# A minibinder at the surface of gamma-glutamylcyclotransferase

The target was gamma-glutamylcyclotransferase from an unclassified Anderseniella, possibly a single domain of it.

Target sequence: MHTSLYFAYGSNLLSTRLTARCPSARVVGVAMTAGWTVSFTKPGGDGSGKAGLVQRKGAVQPGVVYELAADDMPVLDRIEGLGHGYTRDDDFQVTMVGDGNLISTATYMPQRHDHALIPFDWYLALCIAGATENRFDPQVLAAFKAVAFKPDTEDHRPARQAGIQALQDAGHDDWQAIF

Starting minibinder: LVRRRRADLSREEILEELERIAEELAERTAGASYREVQEALVEVFDRMYENGFTAEEPEYMLFLFRRARKRRRR

Computed backbone of the complex, before any changes:
């Protein structure tokens, strides 16, 4: 089976979130990308901001590299809305924390940013949970926790239900306590 | 599988349609290889986008689909 390397920096930092989307996904390790940071300003179809990479001179952004079956990549593309808010960079270079190796990965790049947007509470919780699971440095975790967010008052929103399920599957039964 | 436009559906009808699509897809892909299942999902997602569904709705349909497949494997 052919595989792809995928660099996650947002809600897919949480392994239960990604494996629900792509059952073949397996964590390779934490990686760093120089010259980038995460902003929650990529427009979502629901009026919220989603995670997107923004170029920032001097910044270093941690994320997680996953290995997944190549057959899962077109599915992930559709879930991420490729061509409808994100593009995919198939040669995004990251440095693995453990061995310092520079590797090429696929990652999703926002087509645009709207700086008035903020994430929903459950979406930010996914990012915080993923950063915690992967033991990101306390300063990075604190940066995620400092992000302004808004409650999602639509309790039955399908994406909210799926996100909360991933949080609970990872042991966050009271997911709002993560803040 | 995708026969209705999102613009023609109420919120409750959207959820019903996602469930219907998920169940029908689980039935059609019974016994299919991993590759065949992923190809079928891509086709359904593309048609959902053509009918005005947003990225979050195909994702929830996927969640329902995986749950339906677990039930059928019992």

Every structure and binding effect described here was predicted by computation rather than measured.

## Helices 2 and 3 along the target's surface

The first candidate carried Q38R, in the binder's helix 2. Q38 lay against the target's D71 and V75 and hydrogen-bonded to D72. Benchmarked against the running best, then the starting design, the variant ranked far lower for predicted binding. The arginine paired with the target's D71 but left D72 and V75, and the binder's R35 and V42 also lost contacts. The longer side chain probably disturbed a close fit.

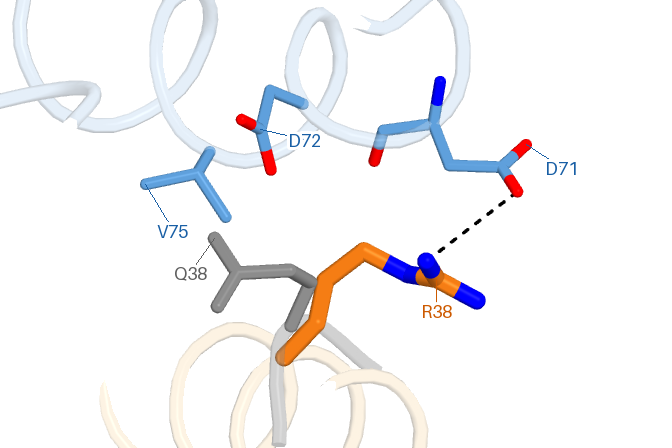
Q38R beside the target's D71, D72 and V75, with the old side chain gray, the new one orange and target residues blue. Here and below, any dashes link polar atoms that lie close in one sampled model; the text goes by what most predictions agree on, which may be fewer bonds.

In Y34L+Y60F, both replacements removed a hydroxyl. Y34, in helix 2, had touched and hydrogen-bonded to the target's D72, while Y60, in helix 3, had met P158 and hydrogen-bonded to Q161. The computed consequence was greatly weakened binding. The binder could not be placed reliably. Lost hydrogen bonds were a plausible cause, though neither replacement could be blamed individually.

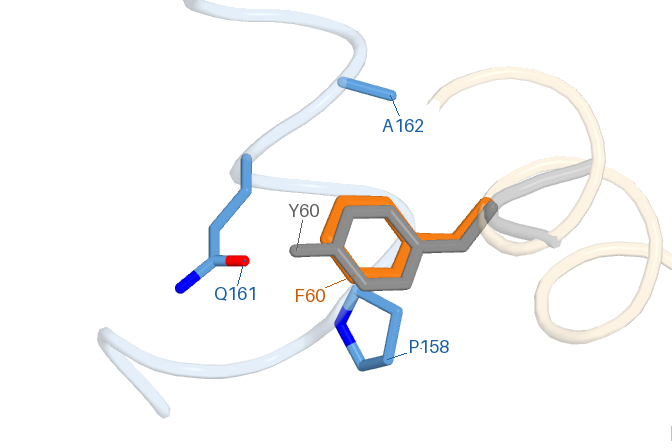
Y60F with the target's P158, Q161 and A162.

V42I+E59F again altered both helices. V42 had rested on the target's P74 and V75, and E59 had touched I79 and formed salt bridges with R17 and R21. Against the running best, the pair was predicted to lose heavily on binding. No dependable arrangement of the complex emerged. Removing an acid that faced arginines may have been costly, as may the extra bulk at 42.

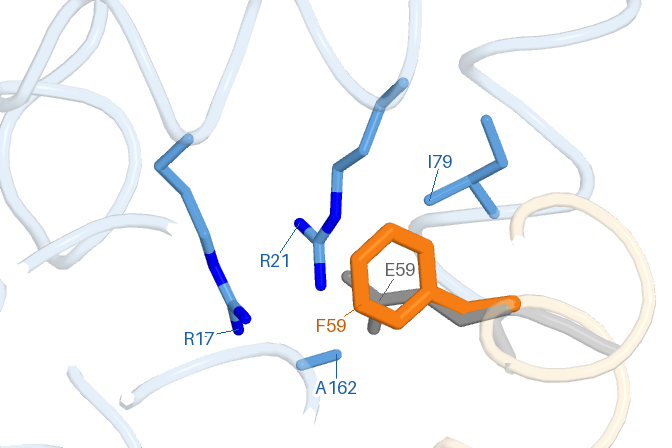
E59F with the target's R17, R21, I79 and A162.

Y49R+E59D shortened that same acid and replaced a helix 2 tyrosine that lay along the target's R78 and hydrogen-bonded to its backbone. The variant ranked higher for predicted binding and became the running best. R49 now met the target's H84, while D59 kept the salt bridge to R21 and let go of R17 and I79. A shorter acid may have held R21 with less flexibility, but this candidate could not apportion the gain.

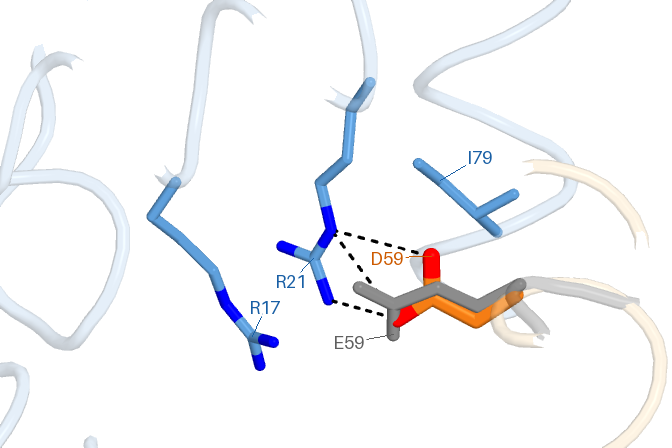
E59D with the target's R17, R21 and I79.

## Helix 3 and the target's R21 and P158 regions

L62P+R66M changed successive turns of helix 3. L62 had nestled against the target's R21 and I79, and R66 had touched P23 and hydrogen-bonded to the backbone of R21. The modelled consequence was much weaker binding, with the binder's placement left uncertain. Proline lacks the backbone NH that a helix needs, and methionine cannot donate arginine's side-chain hydrogen bond, so either could have been responsible.

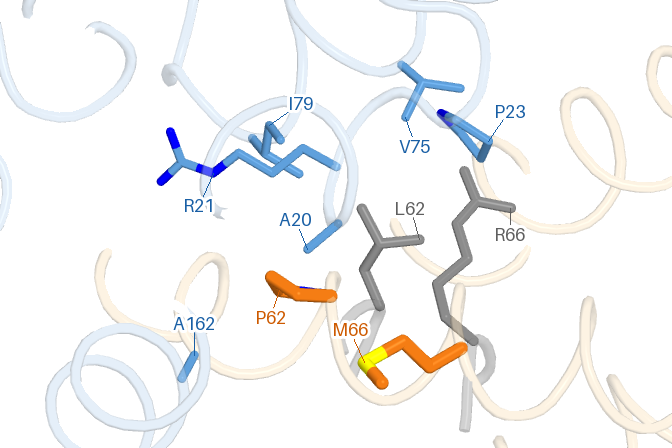
L62P+R66M laid onto the earlier design's pose, near the target's A20, R21, P23 and I79.

R35Y+Y60N replaced a helix 2 arginine that touched the target's D71, along with the tyrosine beside P158 and Q161. Against the running best, it was predicted to tie on binding, and it was not kept. Y35 still touched the target's D71, while N60 stayed against P158 and traded Q161 for a hydrogen bond to the A159 backbone. A large ring at 60 seemed dispensable, although the replacements could have offset each other.

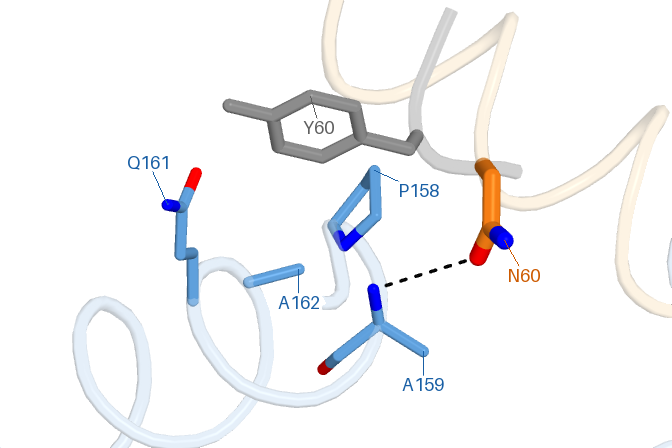
Y60N with the target's P158, A159, Q161 and A162.

E56Y+F63Q lay wholly within helix 3. E56 touched the target's A159 and paired with R157, despite sitting near the like charge of the target's D46, and F63 touched Q165. Benchmarked against the running best, the variant ranked far lower for predicted binding. Y56 retained only A159, while Q63 reached the target's A20, A162 and Q165 and hydrogen-bonded to the A162 backbone. These contacts perhaps failed to repay the loss of a salt bridge, a hydrophobic ring, or both.

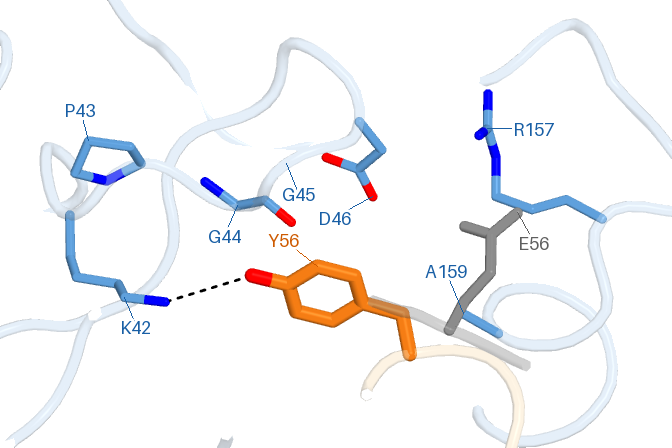
E56Y with the target's D46, R157 and A159.

R69E reversed a charge late in helix 3, at a position with no lasting contact with the target. The computed consequence was weakened binding. Glutamate made no stable contact either, and the binder's F45 newly touched the target's V75. The contacts did not explain the decline.

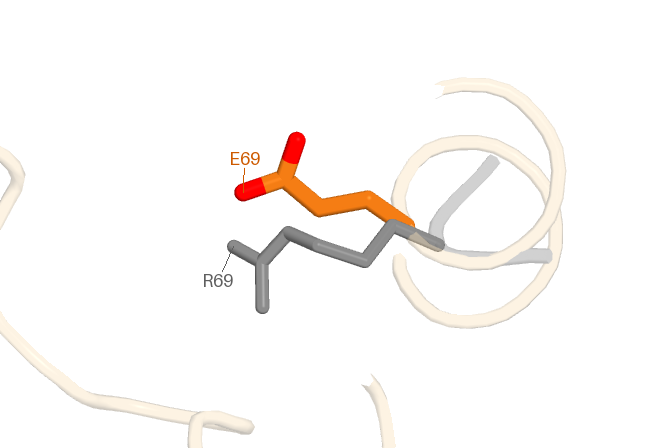
R69E, with no target residue close enough to be drawn.

## The target's D72 and R78 and their surroundings

Y34M+F45L removed two aromatic rings from helix 2. In the running best, Y34 lay against the target's P23 and D72, hydrogen-bonding to D72 and the S24 backbone, while F45 covered R78 and I79. The pair was predicted to lose on binding. L45 kept the same partners, but M34 disengaged, and the binder's R35, Q38 and V42 lost contacts with the target's D71 or V75. This pattern cast suspicion on position 34 without isolating it.

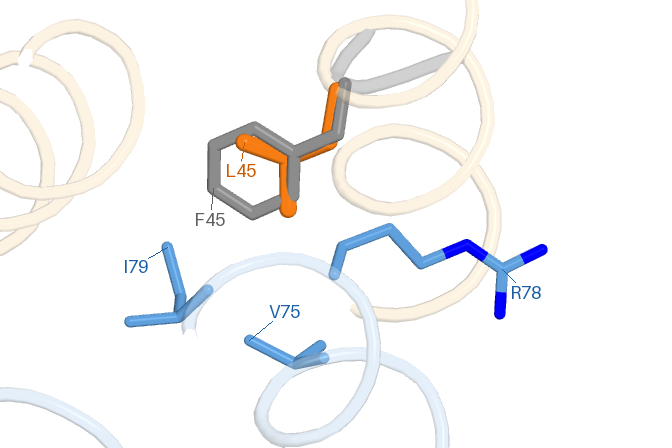
F45L with the target's V75, R78 and I79.

D46Q neutralized the binder's D46, a helix 2 residue that formed a salt bridge with the target's R78. Benchmarked against the running best, it ranked far lower for predicted binding. Glutamine still hydrogen-bonded to R78, and the binder's V42 now touched that arginine too. The negative charge therefore seemed to supply something that a neutral hydrogen bond could not.

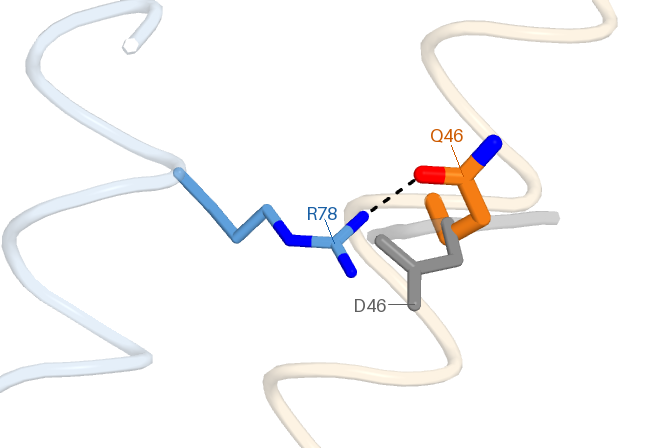
The binder's D46Q with the target's R78.

A55V enlarged a helix 3 residue that had no consistent partner on the target. The predicted consequence was essentially preserved binding, and the running best stood. Valine reached the target's G81, but so small a peripheral contact apparently added little.

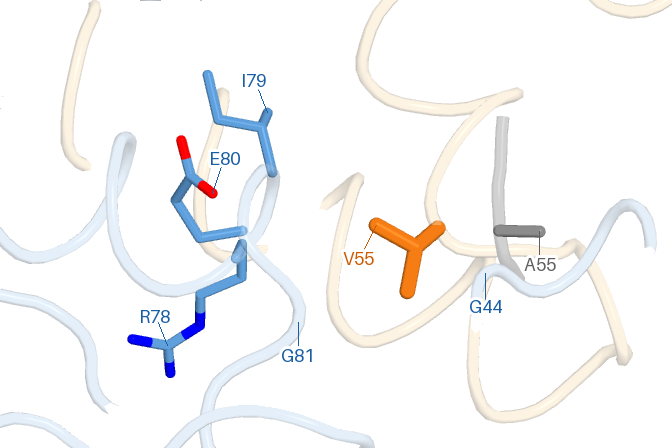
A55V with the target's R78, I79, E80 and G81.

Y34I changed only the tyrosine that linked the target's P23, S24 and D72. Against the running best, it was predicted to lose heavily on binding. Isoleucine held no contact, the binder's R35 left the target's D71, and its R66 lost the hydrogen bond to the R21 backbone. As with leucine and methionine, a nonpolar side chain probably could not stand in for tyrosine's ring and hydroxyl.

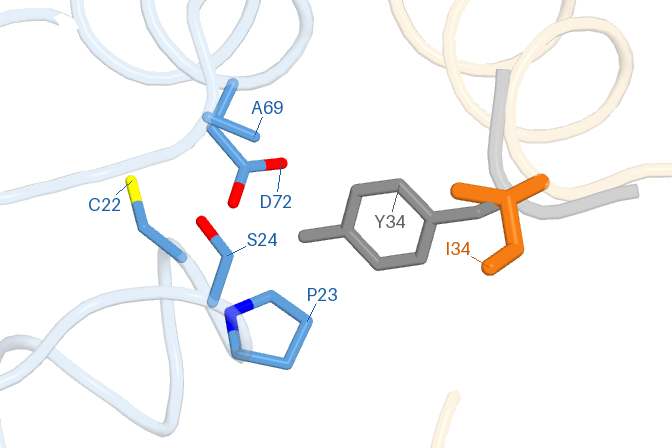
Y34I with the target's P23, S24 and D72.

## The P158 helix and the D71–H84 stretch

Y60D put an acid in place of the tyrosine that touched the target's P158 and hydrogen-bonded to Q161. The variant ranked higher for predicted binding and was carried forward as the running best. D60 kept P158 and hydrogen-bonded to the A159 backbone. The binder's F63 moved from the target's Q165 to P158 and Q161, and its R66 gained a hydrogen bond to the A20 backbone.

Aspartate suits the start of a helix, where backbone NH groups are exposed, and may have capped the target's helix here. Asparagine had made the same contacts in a candidate that only tied, so either the charge mattered or the accompanying R35Y had masked a benefit.

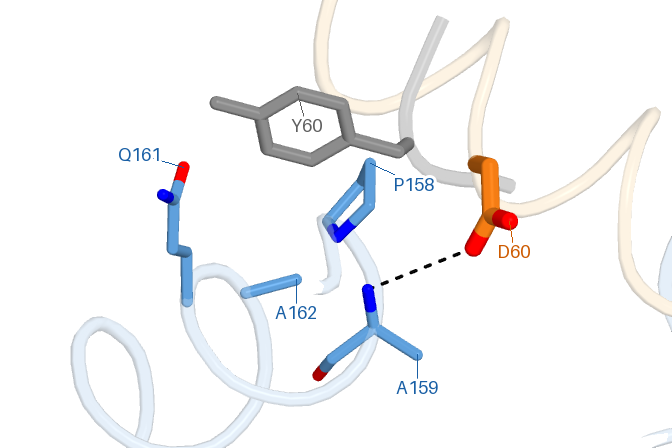
Y60D with the target's P158, A159, Q161 and A162.

Q38R was then tried in this new background, where Q38 still touched the target's D71 and V75 and hydrogen-bonded to D72. The computed consequence was greatly weakened binding. Arginine kept V75 this time and paired with D71, but again gave up D72, while the binder's R35 lost its own salt bridge to D71. The arginines may have competed for that acid, and on both occasions the hydrogen bond to D72 had gone.

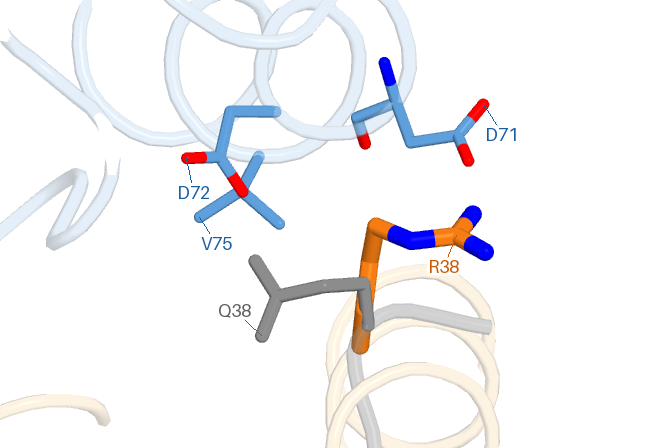
Q38R in the Y60D background, with the target's D71, D72 and V75.

R49Y restored the original tyrosine in place of the arginine that touched the target's H84. Against the running best, it was predicted to tie on binding, so R49 stayed. Tyrosine contacted both H84 and R78 and regained its hydrogen bond to the R78 backbone. Either long side chain seemed to serve, which suggested that E59D had supplied the earlier gain, though the background had since changed.

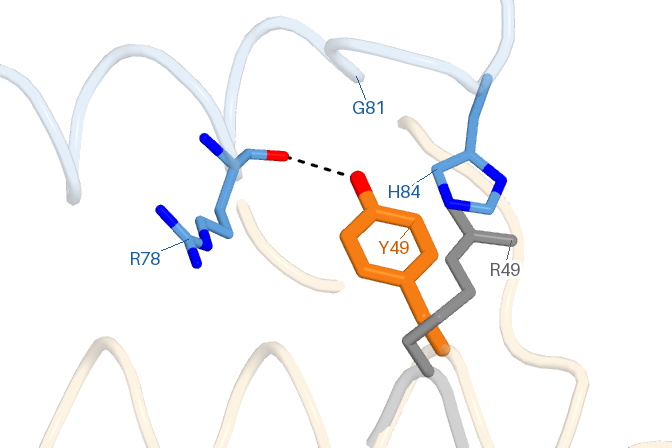
R49Y with the target's R78, G81 and H84.

P58L replaced a helix 3 proline that only grazed the target's R78 and I79. Benchmarked against the running best, it ranked higher for predicted binding and took its place. Leucine settled against the target's R78, the binder's F45 gained V75, and its R49 hydrogen-bonded to H84, although the salt bridge from R35 to the target's D71 was lost. Leucine probably covered the aliphatic stem of R78 better, and may also have steadied the binder's helix.

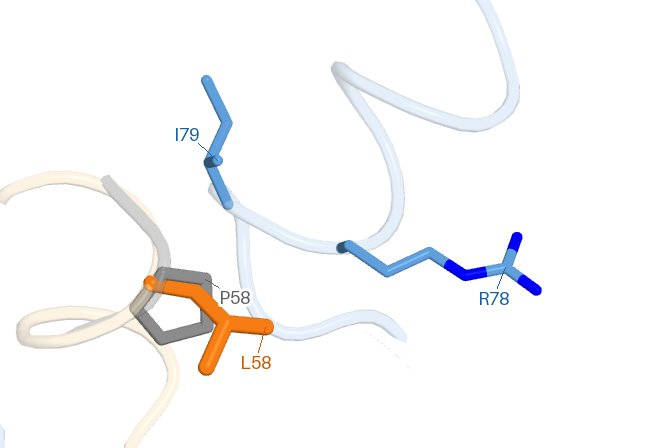
P58L with the target's R78 and I79.

F63M exchanged the ring lying against the target's P158, Q161 and A162 for a flexible hydrophobic chain. The modelled consequence was roughly preserved binding, and it was not adopted. Methionine kept A162 but turned toward the target's A20 and R21, apparently trading one patch for another of similar value.

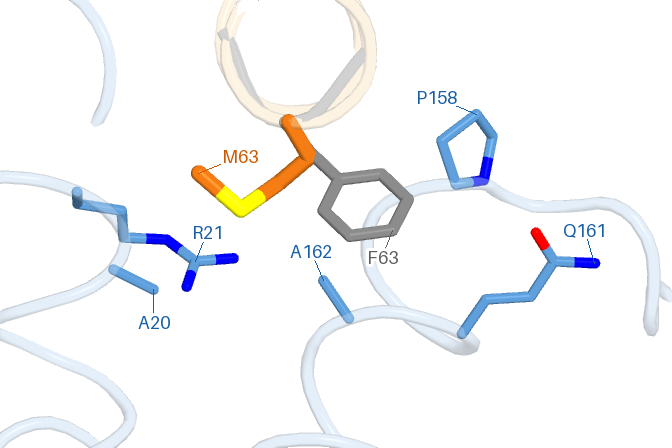
F63M with the target's A20, R21, P158, Q161 and A162.

## The complex as a whole

The best design overall carried Y49R+P58L+E59D+Y60D. It ranked far above the starting design for predicted binding, and its interface was modelled with confidence.

Final minibinder: LVRRRRADLSREEILEELERIAEELAERTAGASYREVQEALVEVFDRMRENGFTAEELDDMLFLFRRARKRRRR

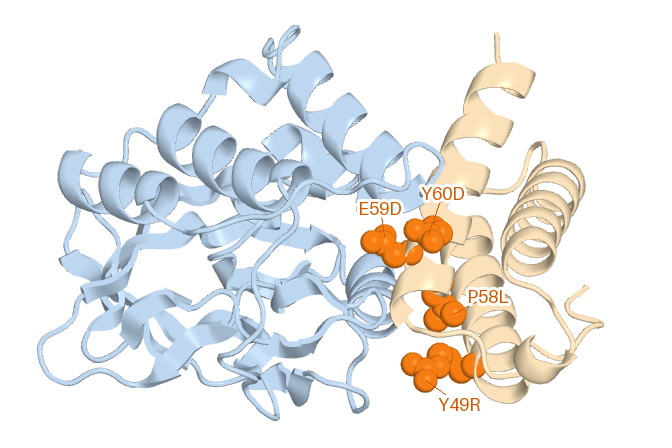
The final complex, with the target pale blue, the binder pale orange and side chains that differ from the start as orange spheres.

On helix 2, the predictions favored tyrosine at 34 to span the target's P23, S24 and D72, glutamine at 38 to hydrogen-bond to D72, and an acid at 46 to pair with R78. On helix 3, they favored aspartate at 59 facing the target's R21, aspartate at 60 against the A159 backbone, and leucine at 58 beside R78.

Between these polar sites, the binder's L41, V42, F45 and L62 covered a largely hydrophobic surface around the target's V75 and I79, although none was varied alone. Position 49 accepted arginine or tyrosine, 55 alanine or valine, and 63 phenylalanine or methionine.

The predictions argued against aliphatic residues at 34, arginine at 38, a neutral amide at 46 and, for reasons unexplained, glutamate at 69. Aromatic rings in place of the acids at 56 and 59, and proline at 62, also warranted caution, though each had been tested only alongside another replacement.